Minibinder design against a Maf-like protein

The target was a Maf-like protein, and the sequence used may cover only one domain of it. Its site was a largely acidic surface of helices and loops, with several tyrosines and arginines among the glutamates and aspartates.

Target sequence: MKIFVCTSRYLYHTAEPIIEELERCGHEITVPNNYDDAGRENRIKAEQANDYPAWKAEMFRKQSAKVAANDAILVLNFEKEGKPNYIGGATFLEIFKAWELGKKIYFYNPIPDGILRDELLGMNPVILNGNLKAVG

Starting design, a minibinder of 77 residues: SQEEKARERRMRLAVGRIEMLLEESLAKGVSPEEIREKFEELLDEVVKEAFKDPDATEEMAEEFRKLLYEIYDQYMQ

All structures and outcomes here were computed rather than measured, so experiments might disagree.

The starting design lay with its first helix along the site. Binder Ala6, Arg9 and Arg10 faced an acidic stretch formed by target Glu16, Glu20 and Glu23. Near the middle of the helix, binder Arg12, Leu13 and Arg17 met target Asp36, Tyr35 and His13, respectively. Farther along, binder Glu19, Met20, Glu23 and Glu24 lay around target Tyr10 and the segment from Asp37 to Arg43. Binder Lys52 reached over from the second helix to target Glu20. Edits always refer to the binder, and each variant was made from the best design so far and compared with it.

1. Leu13Arg/Glu24Met was predicted to weaken binding. In the first helix, binder Leu13 had rested against target Tyr12, Glu16 and Tyr35, while binder Glu24 had hydrogen-bonded to target Tyr10. The variant could not be placed reliably, so its contacts were unknown. Putting a charge among the tyrosine rings may have been costly, as may losing the hydrogen bond. The starting design was kept.

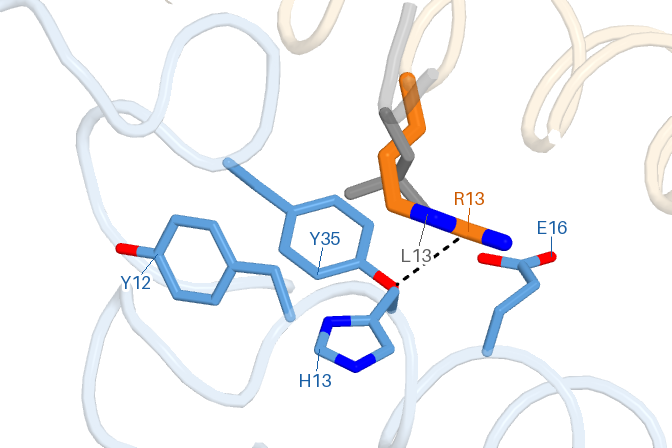
Leu13Arg is shown with the old side chain in gray, the new one in orange, and target Tyr12, His13, Glu16 and Tyr35 in blue. Only one of the repeated predictions is pictured each time, with dashes for its possible hydrogen bonds; the discussion ignores those that don't recur across predictions.

2. Ala6His was predicted to strengthen binding greatly. Near the start of the first helix, the alanine had touched only target Glu20. Histidine kept that contact, reached target Arg24 and formed a hydrogen bond with target Glu23, so its ring probably suited the spot by offering both a flat surface and a polar nitrogen. Elsewhere, binder Gln2 gained contact with target Glu23 and Arg24, and binder Arg10 settled against target Glu20. The salt bridges from binder Glu19 to target Arg43 and from binder Lys52 to target Glu20 were lost. Ala6His was carried forward.

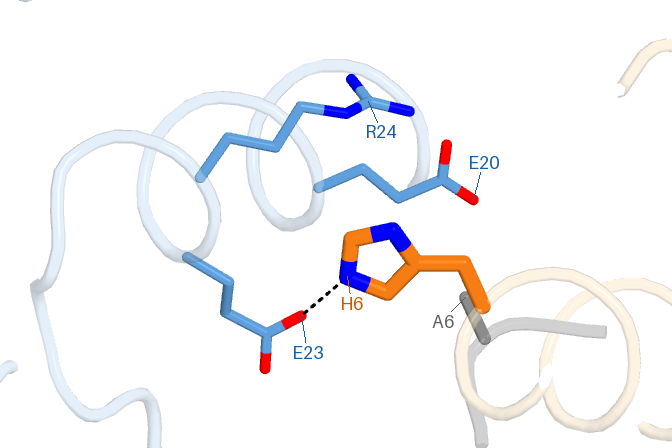
Ala6His is shown with target Glu20, Glu23 and Arg24.

3. With Gln2Asn/Arg10Tyr, predicted binding was much weaker. Binder Gln2 had hydrogen-bonded to the backbone of target Glu23, and binder Arg10 had lain along target Glu16 and Glu20, forming a salt bridge with the latter. No dependable arrangement emerged for the variant. Tyrosine removed a positive charge from an acidic patch and asparagine shortened the reach of position 2, either of which could have contributed.

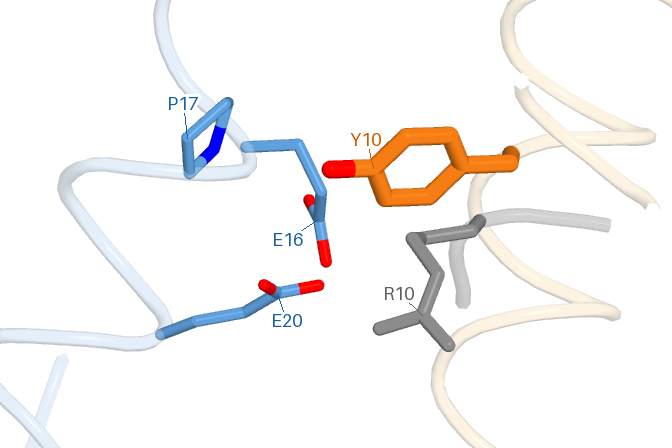
Arg10Tyr is shown with target Glu16, Pro17 and Glu20.

4. His6Ser/Met20Leu was strongly disfavored by the calculation. Binder His6 had held its hydrogen bond to target Glu23, and binder Met20 had fitted against target Tyr10, Ala38 and Gly39. How the variant would sit remained uncertain. Serine was probably too short to stand in for histidine, and branched leucine may have fitted less well than flexible methionine, but the effects could not be separated.

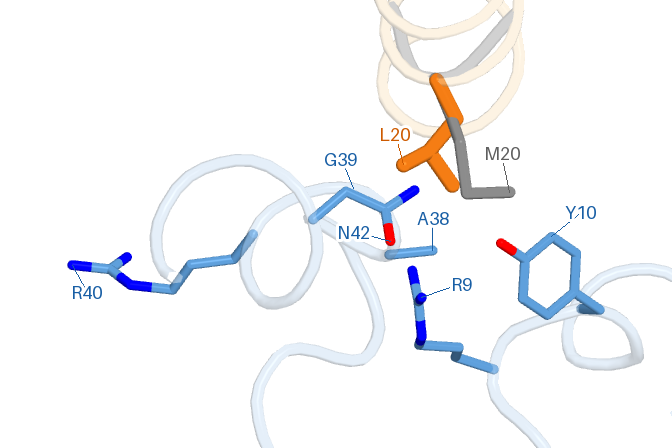
Met20Leu is shown with the variant laid onto the earlier design's pose, near target Tyr10, Ala38, Gly39 and Asn42.

5. Gln2Leu/Glu19Arg was expected to be a stronger binder. At the tip of the first helix, leucine gave up the backbone hydrogen bond and lay against target Glu23 and Arg24, presumably along their carbon-rich stems. Binder Glu19 had sat near the like charge of target Asp37, whereas arginine formed a salt bridge with it, despite lying close to target Arg43. Binder Lys5 also gained a salt bridge to target Glu23. Turning repulsion into attraction at Asp37 was a plausible benefit, though neither edit was tested alone. Both joined Ala6His in the best design so far.

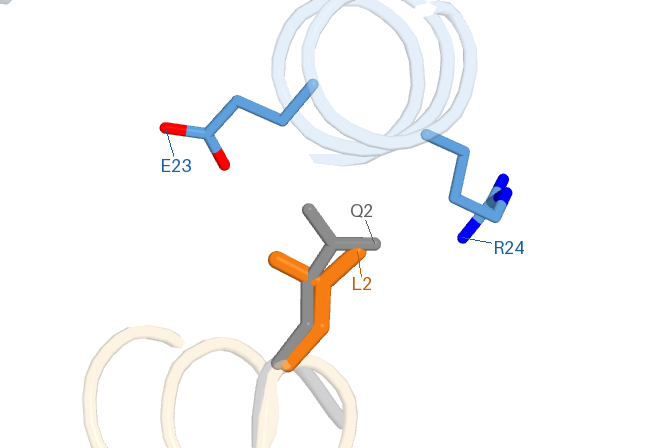
Gln2Leu is shown with target Glu23 and Arg24.

6. Arg10Ala/Arg19Tyr was predicted to be very harmful. Binder Arg10 had paired with target Glu20, and binder Arg19 with target Asp37. Alanine only grazed target Glu16, and tyrosine found no lasting partner. Binder Lys52 regained its salt bridge to target Glu20, but this apparently could not offset the loss of charge pairing in separate parts of the site.

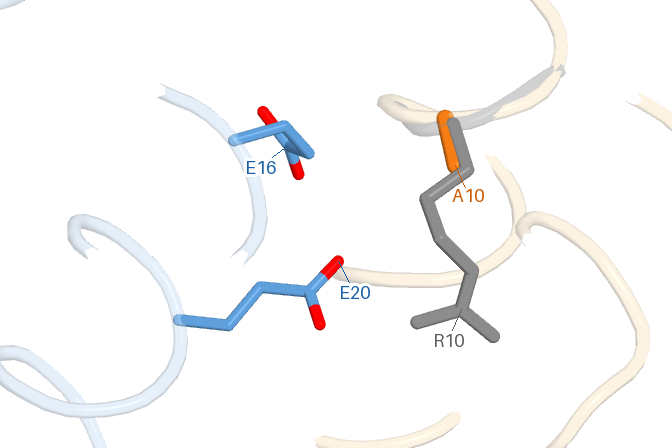
Arg10Ala is shown with target Glu16 and Glu20.

7. For Arg17Ala, predicted binding was weaker. Binder Arg17 had leaned on target His13 from the middle of the first helix, while alanine made no consistent contact. Because the edit came alone, it suggested that the long side chain was useful even without a salt bridge, perhaps by covering the histidine ring.

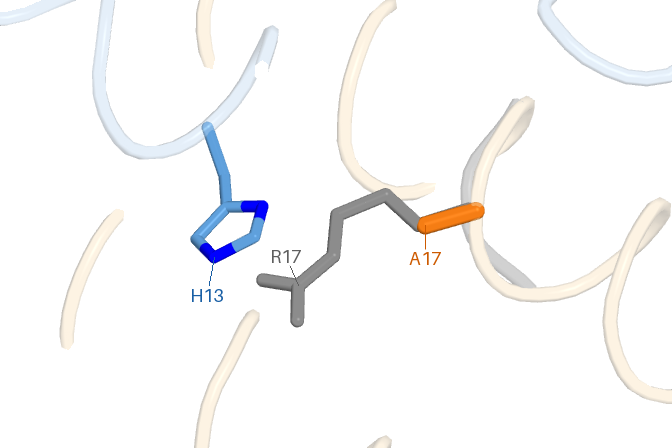
Arg17Ala is shown with target His13.

8. The calculation disfavored Arg17Asn/Lys52Asp. Asparagine merely brushed target His13, where arginine had packed against it. In the second helix, binder Lys52 had been in marginal contact with target Glu20, and aspartate lost even that. The shorter reach at position 17 matched the alanine result, although adding negative charge near an acidic surface might also have mattered.

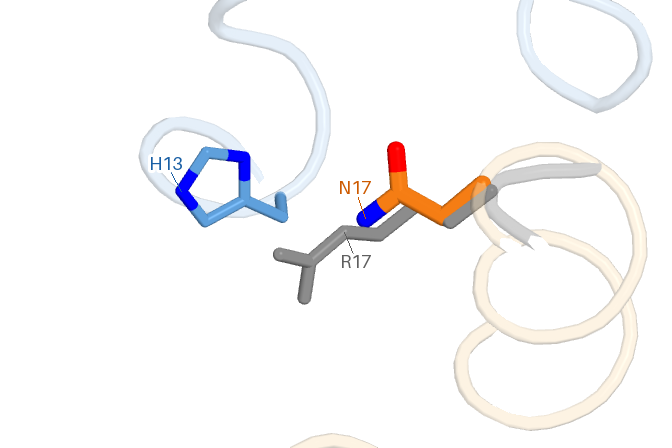
Arg17Asn is shown with target His13.

9. Arg19Trp was expected to be a weaker binder. The salt bridge from binder Arg19 to target Asp37 disappeared, and tryptophan made only glancing contact with target Arg43. The edit also removed the like-charge approach to Arg43, so the pairing with Asp37 seemed to be worth more than that repulsion cost.

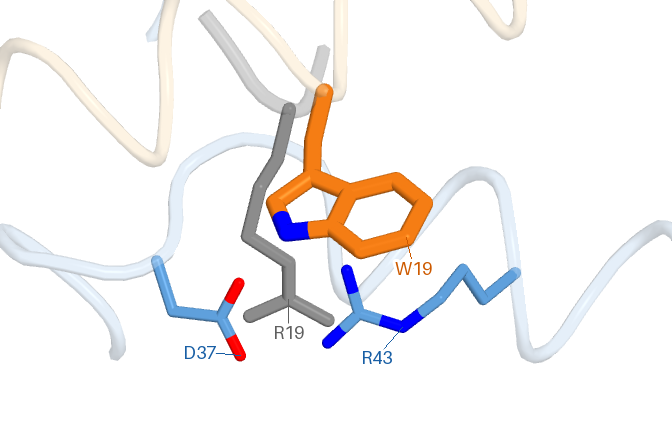
Arg19Trp is shown with target Asp37 and Arg43.

10. Arg10Tyr/Arg12Tyr was predicted to weaken binding sharply. The arginines had formed salt bridges with target Glu20 and Asp36, respectively. Both tyrosines still reached the target: binder Tyr10 lay against target Glu16 and Pro17 and hydrogen-bonded to Glu20, while binder Tyr12 met target Tyr35 and Asp36. Binder Leu2, however, lost contact with target Glu23, as did binder Arg9 with target Tyr35. Aromatic packing and a neutral hydrogen bond appeared to be poor substitutes for charge pairing here.

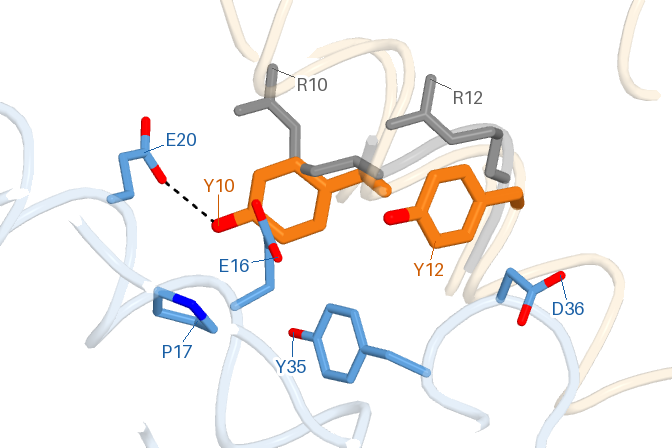
Arg10Tyr/Arg12Tyr is shown with target Glu16, Pro17, Glu20, Tyr35 and Asp36.

11. His6Asn/Glu23Ala gave much weaker predicted binding. Asparagine still touched target Glu20 but lacked the histidine's packing and hydrogen bond with target Glu23, and neighboring binder Leu2 and Lys5 lost their contacts too. Toward the other end of the helix, alanine removed the packing and salt bridge between binder Glu23 and target Arg43. Loosening both ends at once probably accounted for the size of the drop.

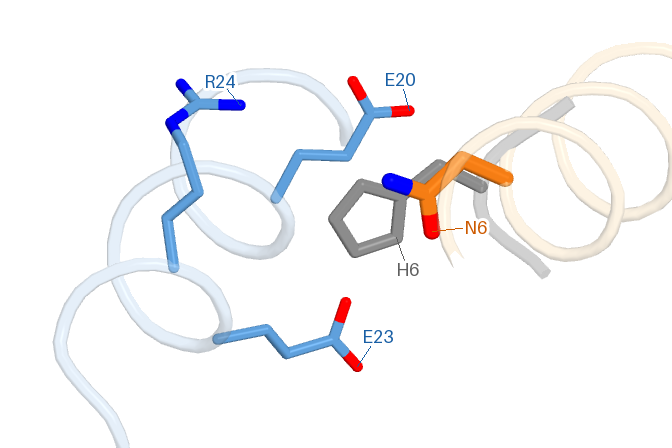
His6Asn is shown with target Glu20, Glu23 and Arg24.

12. Arg9Asn/Glu23Leu was heavily disfavored by the calculation. Binder Arg9 had bridged the charges of target Glu16 and Glu23 while resting on Tyr35, but asparagine scarcely reached Glu16. Leucine at binder position 23 lay against target Asn42 and Arg43 without the former salt bridge. Binder Arg10 also lost its packing, and binder Arg12 its salt bridge to target Asp36, which suggested a disturbance spreading beyond the edited positions.

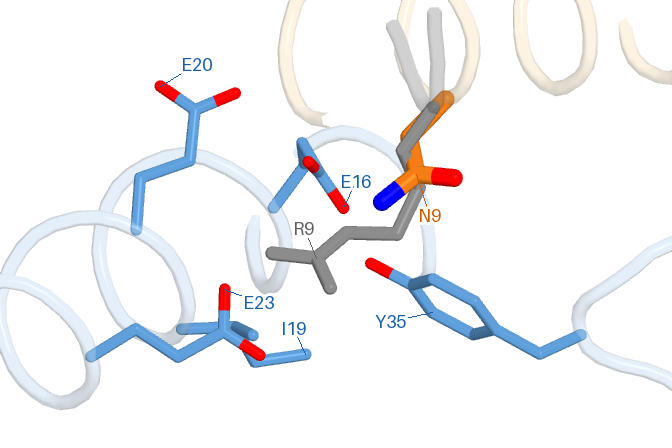
Arg9Asn is shown with target Glu16, Ile19, Glu20, Glu23 and Tyr35.

13. Arg17Ser/Glu23Tyr was predicted to be harmful. Serine replaced the arginine's packing against target His13 with a hydrogen bond. Tyrosine stayed against target Arg43 and reached target Glu47 with another hydrogen bond, but gave up the salt bridge to Arg43. Meanwhile, binder Met20 and Glu24 both lost their hold on target Tyr10, and binder Arg10 no longer packed against target Glu20. The new polar contacts apparently did not repay those losses.

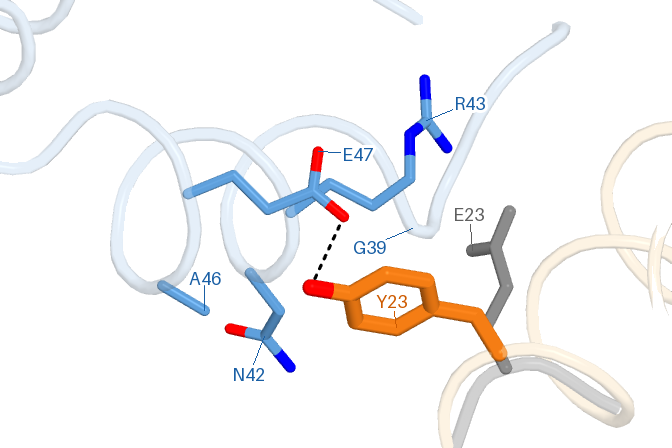
Glu23Tyr is shown with target Gly39, Asn42, Arg43, Ala46 and Glu47.

14. His6Tyr/Gly16Lys was expected to be a far weaker binder. Binder His6 had fitted against target Glu20 and Glu23, and binder Gly16, in the middle of the first helix, had only skimmed target Asp36. The variant's placement was too uncertain for contacts to explain the result. Both edits added bulk facing the target, so crowding was one possibility.

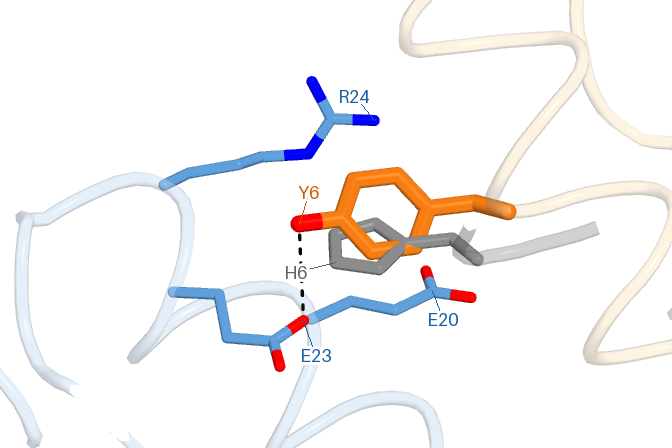
His6Tyr is shown with target Glu20, Glu23 and Arg24.

15. His6Arg/Lys28Ala was predicted to weaken binding greatly. Arginine kept contact with target Glu20 and exchanged the hydrogen bond to target Glu23 for a salt bridge, but it came close to the positive charge of target Arg24. Binder Leu2 lost its packing and binder Lys5 its salt bridge, although binder Lys52 paired with target Glu20. Binder position 28 had no stable target contact as either lysine or alanine. His6Arg was therefore the likelier cause, perhaps through repulsion and displacement of its neighbors, though it was not isolated.

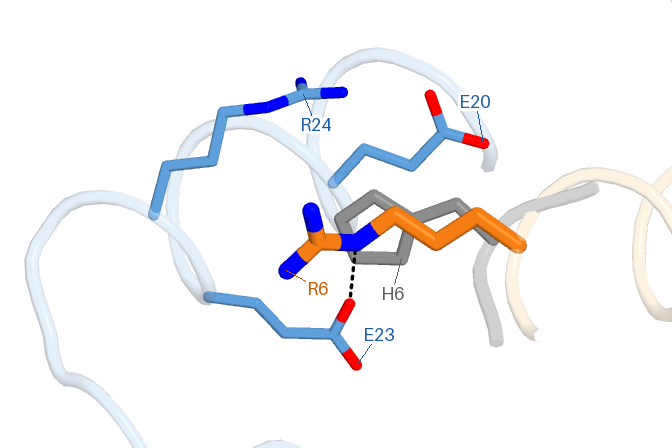
His6Arg is shown with target Glu20, Glu23 and Arg24.

16. With Leu13Glu, predicted binding was weaker. Leucine had sat against target Glu16 and Tyr35. Glutamate instead touched target Tyr12, His13 and Tyr35 and hydrogen-bonded to the backbone of His13. Elsewhere, binder Arg12 lost its salt bridge to target Asp36, binder Leu2 its contact with target Glu23, and binder Glu23 its packing against target Arg43. A partly buried negative charge near target Glu16 probably cost more than the hydrogen bond returned.

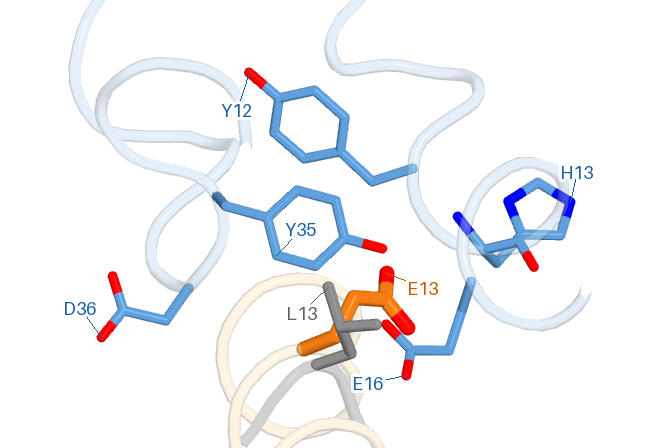
Leu13Glu is shown with target Tyr12, His13, Glu16, Tyr35 and Asp36.

The overall best was variant 5, which carried Gln2Leu/Ala6His/Glu19Arg. Its predicted binding was much stronger than that of the starting design, and its interface was modelled with confidence.

Final design: SLEEKHRERRMRLAVGRIRMLLEESLAKGVSPEEIREKFEELLDEVVKEAFKDPDATEEMAEEFRKLLYEIYDQYMQ

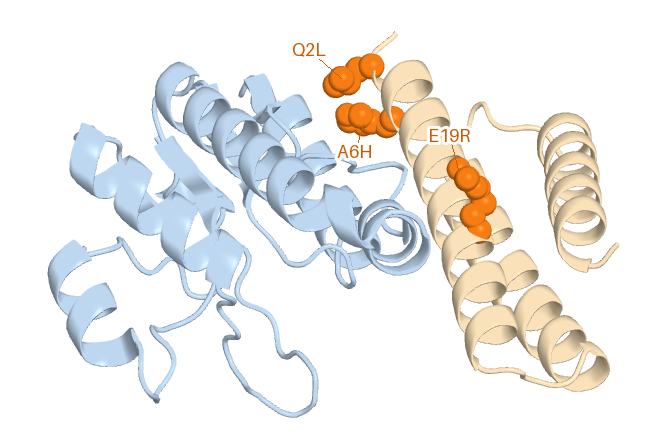
The whole final complex is shown with the target in pale blue, the binder in pale orange, and the side chains that differ from the start as orange spheres.

Against this target, the predictions favored a helix whose charges complemented the site along its length. That meant arginines at binder positions 9 and 10 against target Glu16, Glu20 and Glu23, at position 12 against target Asp36, and at position 19 against target Asp37. Binder Lys5 added a salt bridge to target Glu23. At the far end the charges reversed, with binder Glu23 pairing with target Arg43. Of these positions only 19 was edited alone, so the evidence for the others was less direct.

The clearest predicted gain came from histidine at binder position 6, a compact polar ring that hydrogen-bonded to target Glu23. Single edits also favored nonpolar leucine at position 13 against target Tyr35 and a long arginine at position 17 against target His13. Less firmly supported were binder Leu2 against target Glu23 and Arg24, binder Met20 against target Tyr10, Ala38 and Gly39, and binder Glu24 as a hydrogen-bond partner for target Tyr10 and Asn42.

The predictions argued against trading salt bridges for aromatic or small neutral side chains, placing a charge at binder position 13, or shortening position 17. Serine, asparagine, tyrosine and arginine at position 6 all appeared in strongly disfavored variants, though always with a second edit. Variants that gained new contacts while giving up established charge pairs seldom came out ahead in the calculation.